Interviewer: What is the target?

Designer: A head-tail adaptor protein from Eubacteriales, possibly just one domain of it.

Interviewer: Here is its sequence: MFYETKIEILQSPEDIPIKTIDADVQPYSGSVDFDYGLSLELSKRVFCDADTEISEELYCRIDTVYYKILDIKGWRDHMEIFLYECKRQVV

And the starting binder, a nanobody: QVQLQESGGGLVQAGGSLRLSCAASGTTRPPFLMGWYRQAPGKEREFVATIEIFIYPIYADSVKGRFTISRDNAKNTVYLQMNSLKPEDTAVYYCAVYLSARSRTPYWGQGTQVTVSS

Predicted starting complex, target first:
């Protein structure tokens, strides 16, 4: 895989980045389903090297847009990160 | 352990308004999602609204434009402002809290009754 995009990993959109990683960022049209009928639609899928510091409690920033990490699938030497776009109201 | 304290239910005439509150305690971090579900007699529990800190609120189609969810992170409290209430909104309303994005089942409040009369 070619990791041609830099993405920033954050504790929250209000924090400075924990780290920057190289990744392959792709559009994605899937969802994460929660019990009792709640479903969140994903917008991006990210491939990167396996990294135990990255979890579903974190956010990332790609090209000035913030995303919530909703799901991670781990493979032998890489992982897939599934992203939900943060759309805060501008005050 | 997570504790949820709900308030604000009651009896109101159609077209009226109510505001529900739910305070969460016993968490080490702000919850991922805080929201509301409802259950009418003889029906399954259904999603109403949910909110995250940095994501726009999400509403069930049946309540869009009438209900507004908001969250006070300093108090770990979620609110549901219910306007233009209809008799079909009659249900027990449950506060629901997802601690993390990995959690697929929420923690539930005790429920608060909302009754909308004709």

Where is the site?

Designer: Numbering each chain sequentially, it spans target strands carrying F34, L38, Y59 and Y84, and loops around P13, Y36, E57 and R88. No experimental measurements lie behind this discussion; structures and binding effects are computational predictions. Each candidate makes replacements in the binder and is compared with the reference, the best design so far.

Interviewer: How would binding shift with I55→G in CDR2 and L99→T in CDR3?

Designer: It is predicted to strengthen, making this candidate the reference. I55 lay against the target's K68, Y84 and C86, whereas glycine only grazes K87 and Q89. T99 brushes the target's E57 and K68, where leucine had no lasting contact. Binder R29 gains a salt bridge to target D15, while binder E52 loses its hydrogen bond to target Y59. The interface seems to resettle, and neither replacement can take sole credit.

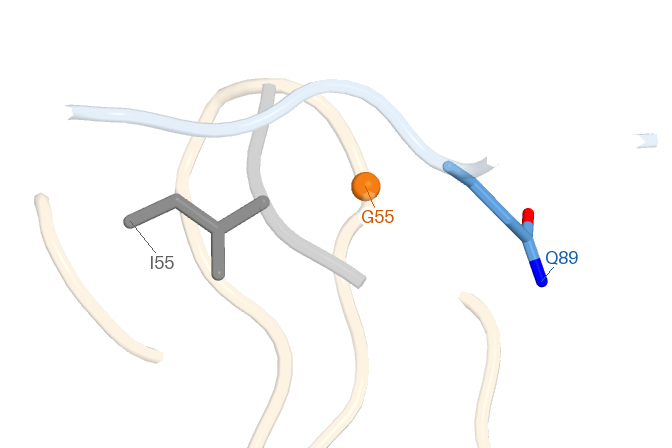
I55→G near target Q89, with the old binder laid onto the new pose, the old side chain gray, the new one orange and target residues blue. In every panel, a dashed line is a polar contact in that particular model; the text follows the consensus of the predictions, so the two can differ.

Interviewer: Does P30→A in CDR1 raise, lower or preserve binding?

Designer: It preserves predicted binding, so the reference stands. Proline rests on the target's E14 and alanine finds no stable partner, suggesting that contact is dispensable.

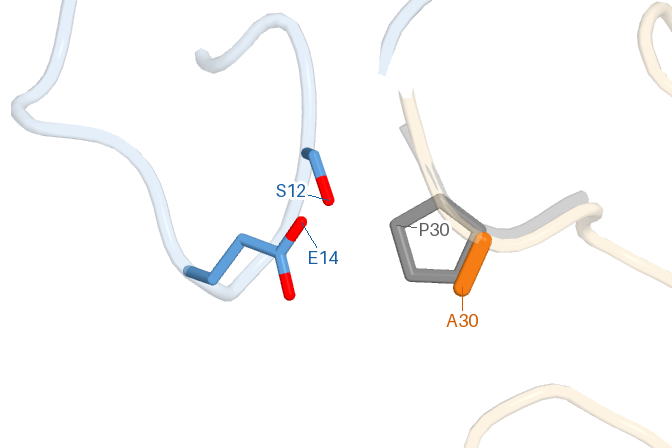
P30→A with target S12 and E14.

Interviewer: In which direction does I53→F in CDR2 push binding?

Designer: Nowhere much, by prediction, and isoleucine stays. The ring keeps the target's P13 but trades Y59 for E14, apparently an even exchange.

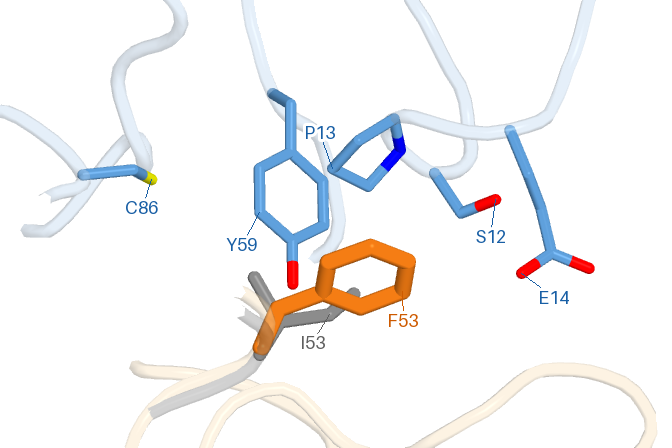
I53→F with target P13, E14 and Y59.

Interviewer: Could F54→L in CDR2 boost binding?

Designer: Yes, it is predicted to, and this becomes the reference. Both side chains touch the target's P13, Y66, C86 and R88, so the contacts don't explain the gain. Perhaps the smaller, branched leucine fits more comfortably than a flat ring.

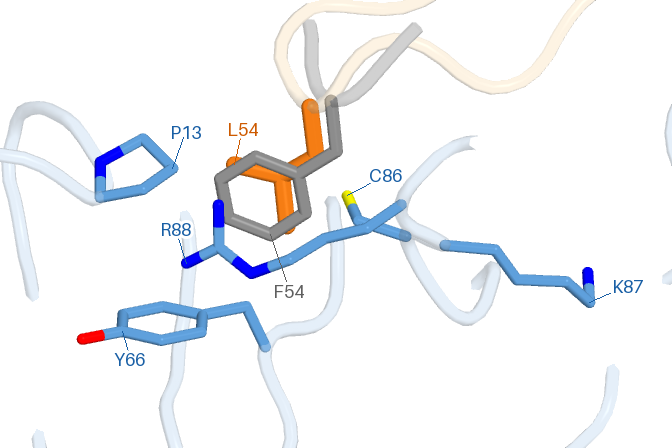
F54→L with target P13, Y66, C86 and R88.

Interviewer: Which way does binding move with E52→D in CDR2?

Designer: It stays about flat in the predictions, so glutamate remains. The shorter aspartate still hydrogen-bonds to the target's Y84 and touches C86, but no longer reaches K87 or its backbone. That extra reach seems optional.

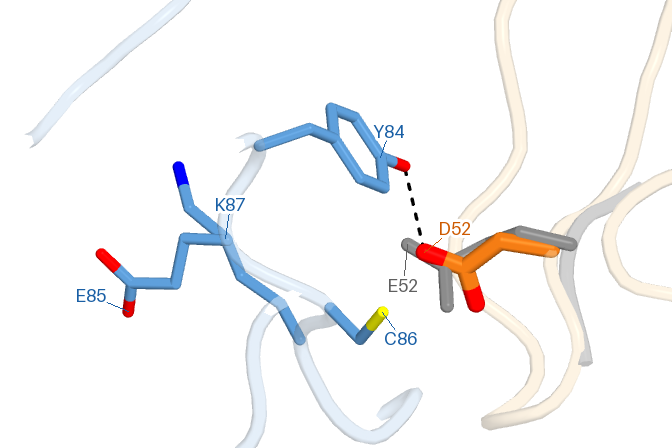
E52→D with target Y84, C86 and K87.

Interviewer: How would binding shift with R104→S in CDR3?

Designer: It would probably not shift, and we keep arginine. Serine loses the target's V32 but retains F34 and the backbone-to-backbone hydrogen bond with D35, adding another bond to D35. Backbone pairing needs no long side chain, which may explain the tolerance.

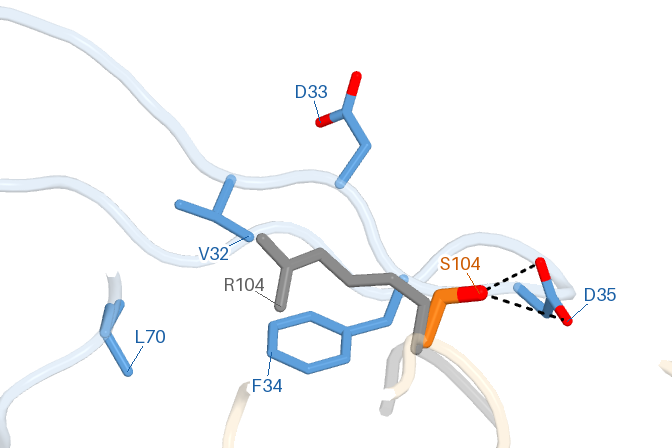
R104→S with target V32, F34 and D35.

Interviewer: Does L33→F in CDR1 raise, lower or preserve binding?

Designer: It is expected to preserve it, leaving the reference unchanged. Phenylalanine settles against the target's L38 and L40, which leucine only skims. But hydrogen bonds around target Y36 rearrange and binder F32 loses target Y59, possibly cancelling any benefit.

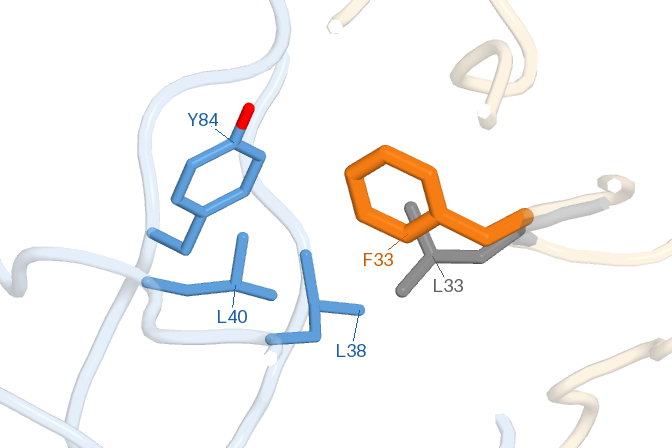
L33→F with target L38 and L40.

Interviewer: In which direction does Y56→G in CDR2 push binding?

Designer: Predicted binding stays put, as does the reference. The ring's contact with target K87 goes, along with binder P57's contact with target Q89. The backbone hydrogen bond to K87 survives and may matter more.

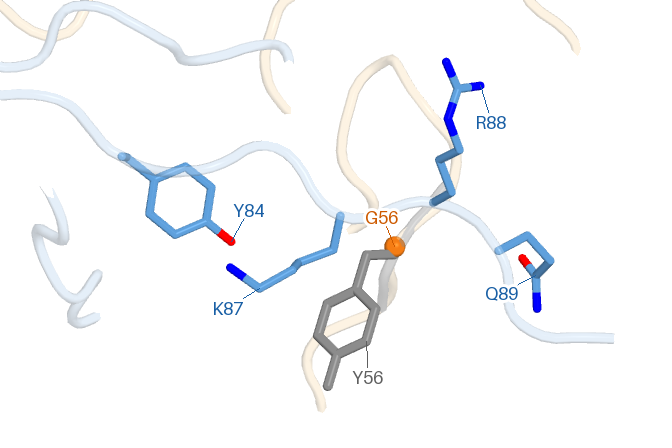
Y56→G with target K87 and Q89.

Interviewer: Could Y98→F in CDR3 boost binding?

Designer: No, it likely stays level, and tyrosine remains. Either ring lies against the target's F34 and L38, so the hydroxyl appears to add little.

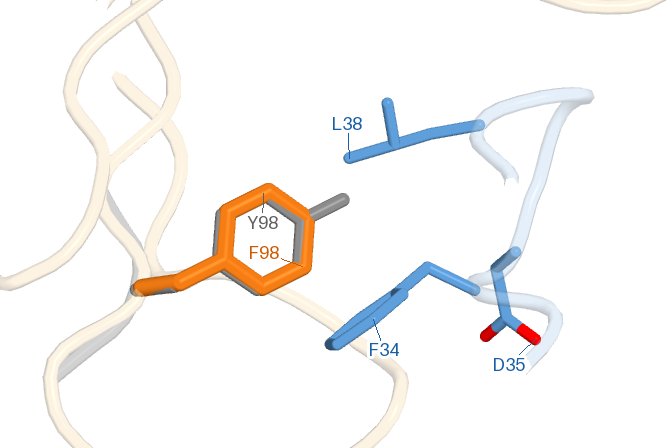
Y98→F with target F34 and L38.

Interviewer: Which way does binding move with Y98→R?

Designer: It is modelled as roughly flat, so this isn't adopted. Arginine loses the target's L38 but still meets F34, perhaps because its long side chain can also lie along a ring.

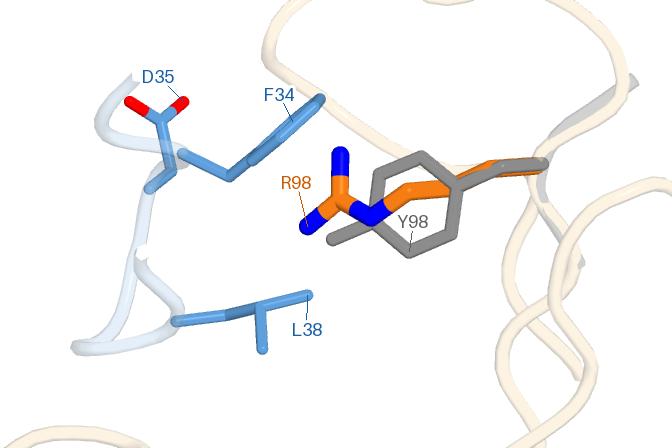
Y98→R with target F34 and L38.

Interviewer: How would binding shift with P30→G and F32→Y, both in CDR1?

Designer: It is predicted to weaken sharply, so the reference holds. F32 nestles among the target's L40, Y59, K68, L70 and Y84; tyrosine keeps only K68 and L70. G30 gives up target E14 and just brushes Y59. The added hydroxyl may suit this largely nonpolar patch poorly, or glycine may loosen the loop. Alanine was tolerated at 30, but that doesn't clear glycine.

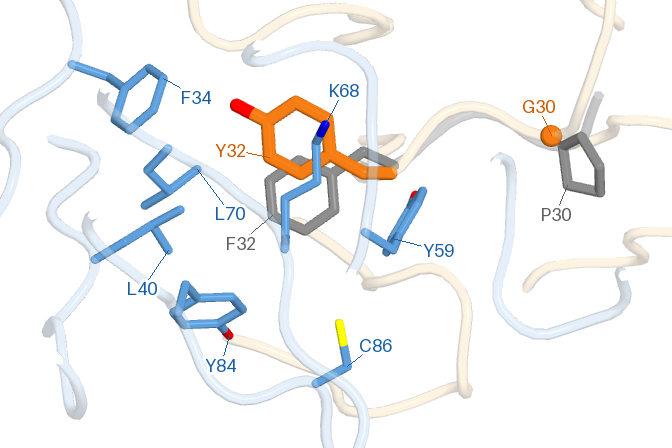
F32→Y and P30→G with target L40, Y59, K68, L70 and Y84.

Interviewer: Does S100→G in CDR3 raise, lower or preserve binding?

Designer: It raises predicted binding, giving a new reference. Serine leans on the target's E57, while glycine only grazes E56 and E57. Binder A101 moves from target L70 to E57, and binder S103 gains a hydrogen bond to target E56, although binder Y98 loses target L38. Glycine's flexibility may let the loop sit better against this acidic pair.

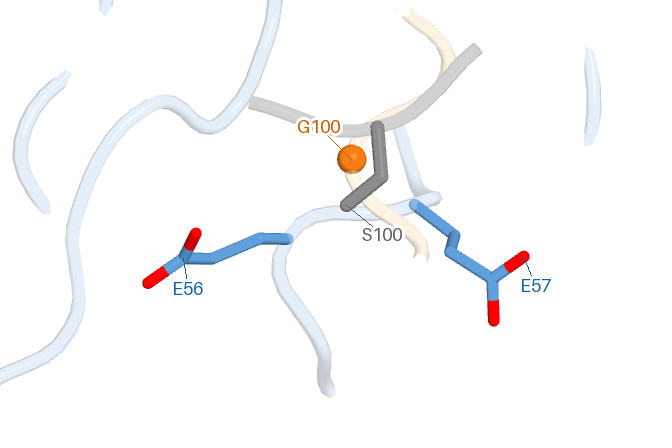
S100→G with target E56 and E57.

Interviewer: In which direction do Y98→F and A101→S in CDR3 push binding?

Designer: Neither way appreciably, in the predictions, so neither is kept. Position 98 still touches the target's F34 and position 101 its E57. Removing one hydroxyl and adding another leaves those partners unchanged.

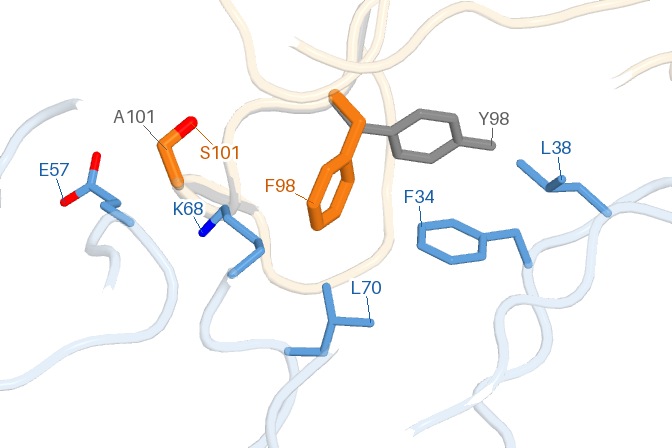
Y98→F and A101→S with target F34 and E57.

Interviewer: Could L54→Y in CDR2 with G100→S in CDR3 boost binding?

Designer: No, predicted binding falls steeply, and both are discarded. Tyrosine adds the target's Y66 to P13, C86 and R88. Serine returns to target E57, and binder S103 loses its bond to target E56. Undoing the glycine plausibly costs something, and a ring at 54 fared worse than leucine before, but the pair doesn't separate their shares.

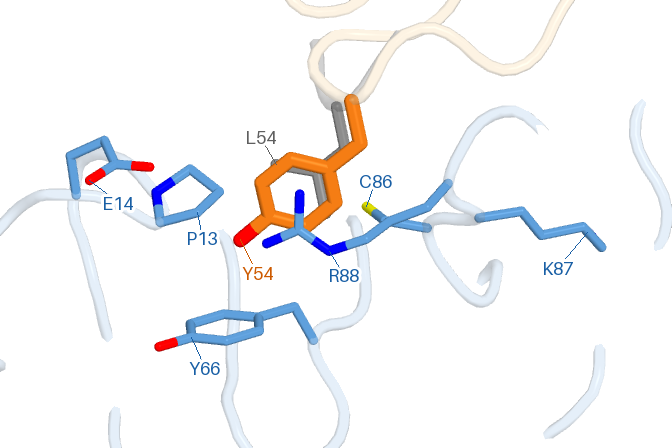
L54→Y and G100→S with target P13, Y66, C86 and R88.

Interviewer: Which way does binding move with R29→T in CDR1?

Designer: It is computed to stay about level, and arginine remains. Threonine keeps the target's S12 but loses the hydrogen bond to Q11 and the salt bridge to D15. Such bonds may bring little net gain when water competes for them.

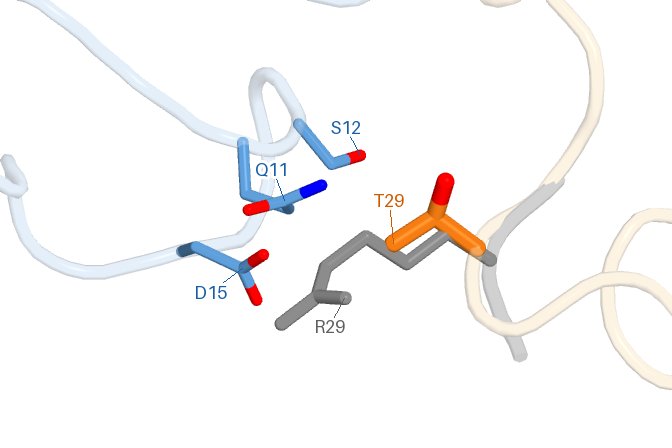
R29→T with target Q11, S12 and D15.

Interviewer: How would binding shift with I53→E in CDR2?

Designer: It would likely weaken, so we retain isoleucine, which rests on the target's P13 and Y59. Glutamate keeps P13 and forms hydrogen bonds to S12 and Y59, yet these may not repay the cost of shielding a charge from water. Since phenylalanine was tolerated, the position seems to prefer nonpolar side chains.

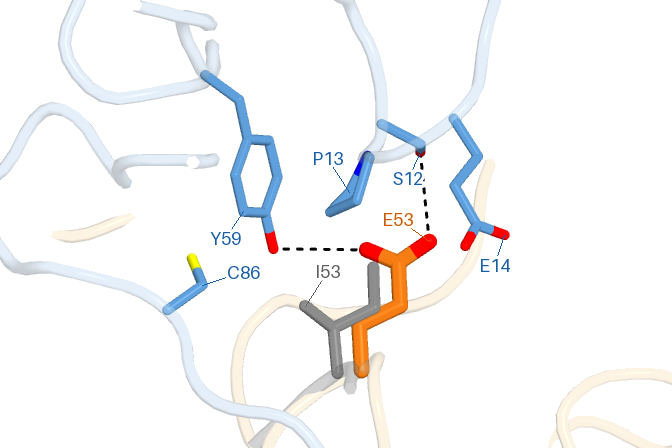
I53→E with target S12, P13 and Y59.

Interviewer: Does G55→A in CDR2 raise, lower or preserve binding?

Designer: The prediction is that it preserves it, so glycine stays. Glycine skims the target's K87 and Q89, alanine only Q89. Binder Y56 gains target R88 while binder E52 loses packing against target C86 and K87. There seems to be room for a methyl group.

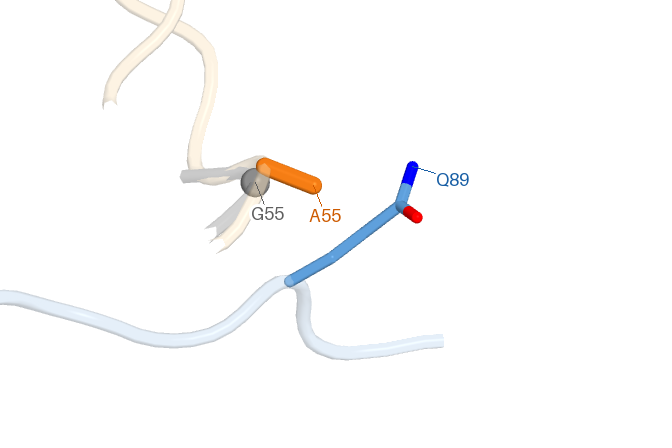
G55→A with target Q89.

Interviewer: In which direction does A101→K in CDR3 push binding?

Designer: It is expected to stay put, and alanine remains. Both touch the target's E57, and lysine shows no salt bridge despite its opposite charge.

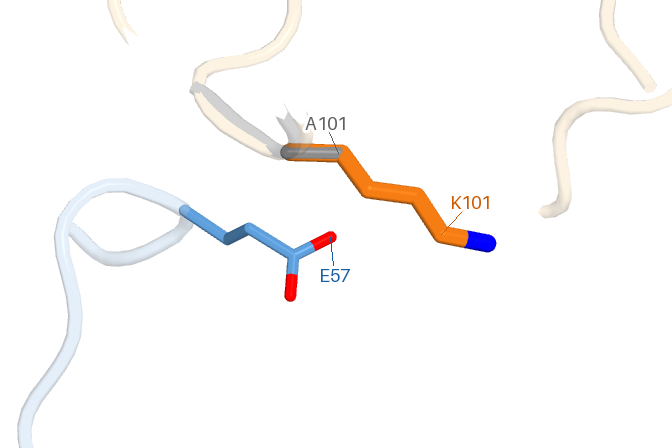
A101→K with target E57.

Interviewer: Which design comes out best overall?

Designer: The one carrying F54→L, I55→G, L99→T and S100→G. Its predicted binding is far better than the starting design's, and its interface is modelled with confidence.

Its sequence is: QVQLQESGGGLVQAGGSLRLSCAASGTTRPPFLMGWYRQAPGKEREFVATIEILGYPIYADSVKGRFTISRDNAKNTVYLQMNSLKPEDTAVYYCAVYTGARSRTPYWGQGTQVTVSS

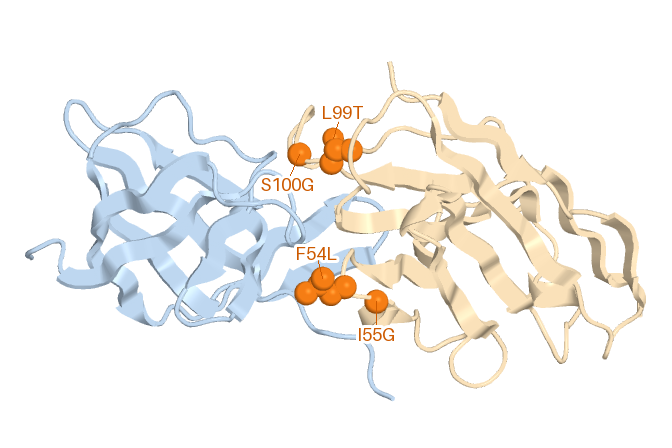
The whole final complex, with the target pale blue, the binder pale orange and side chains that differ from the start as orange spheres.

Interviewer: So what does this target want from a binder?

Designer: The predictions favor nonpolar side chains at the heart of the interface: binder F32 against target L40, Y59, K68 and Y84, I53 against P13 and Y59, and L54 against P13, C86 and R88. They favor glycine at binder position 100, beside the target's E56 and E57. Position 55 does well with glycine or alanine, though its gain came together with T99.

Around that core, binder E52 hydrogen-bonds to target Y84, where aspartate also serves, and binder Y98 and R104 cover target F34 but tolerate other side chains. The binder's framework residues Y37, F47 and W108 hold the target's Y36 to L38 stretch, though no candidate varies them.

The predictions argue against glutamate at binder position 53, a ring in place of L54, and the pairings of G30 with Y32 and of Y54 with S100. Here, extra contacts or hydrogen bonds are no guarantee of better predicted binding.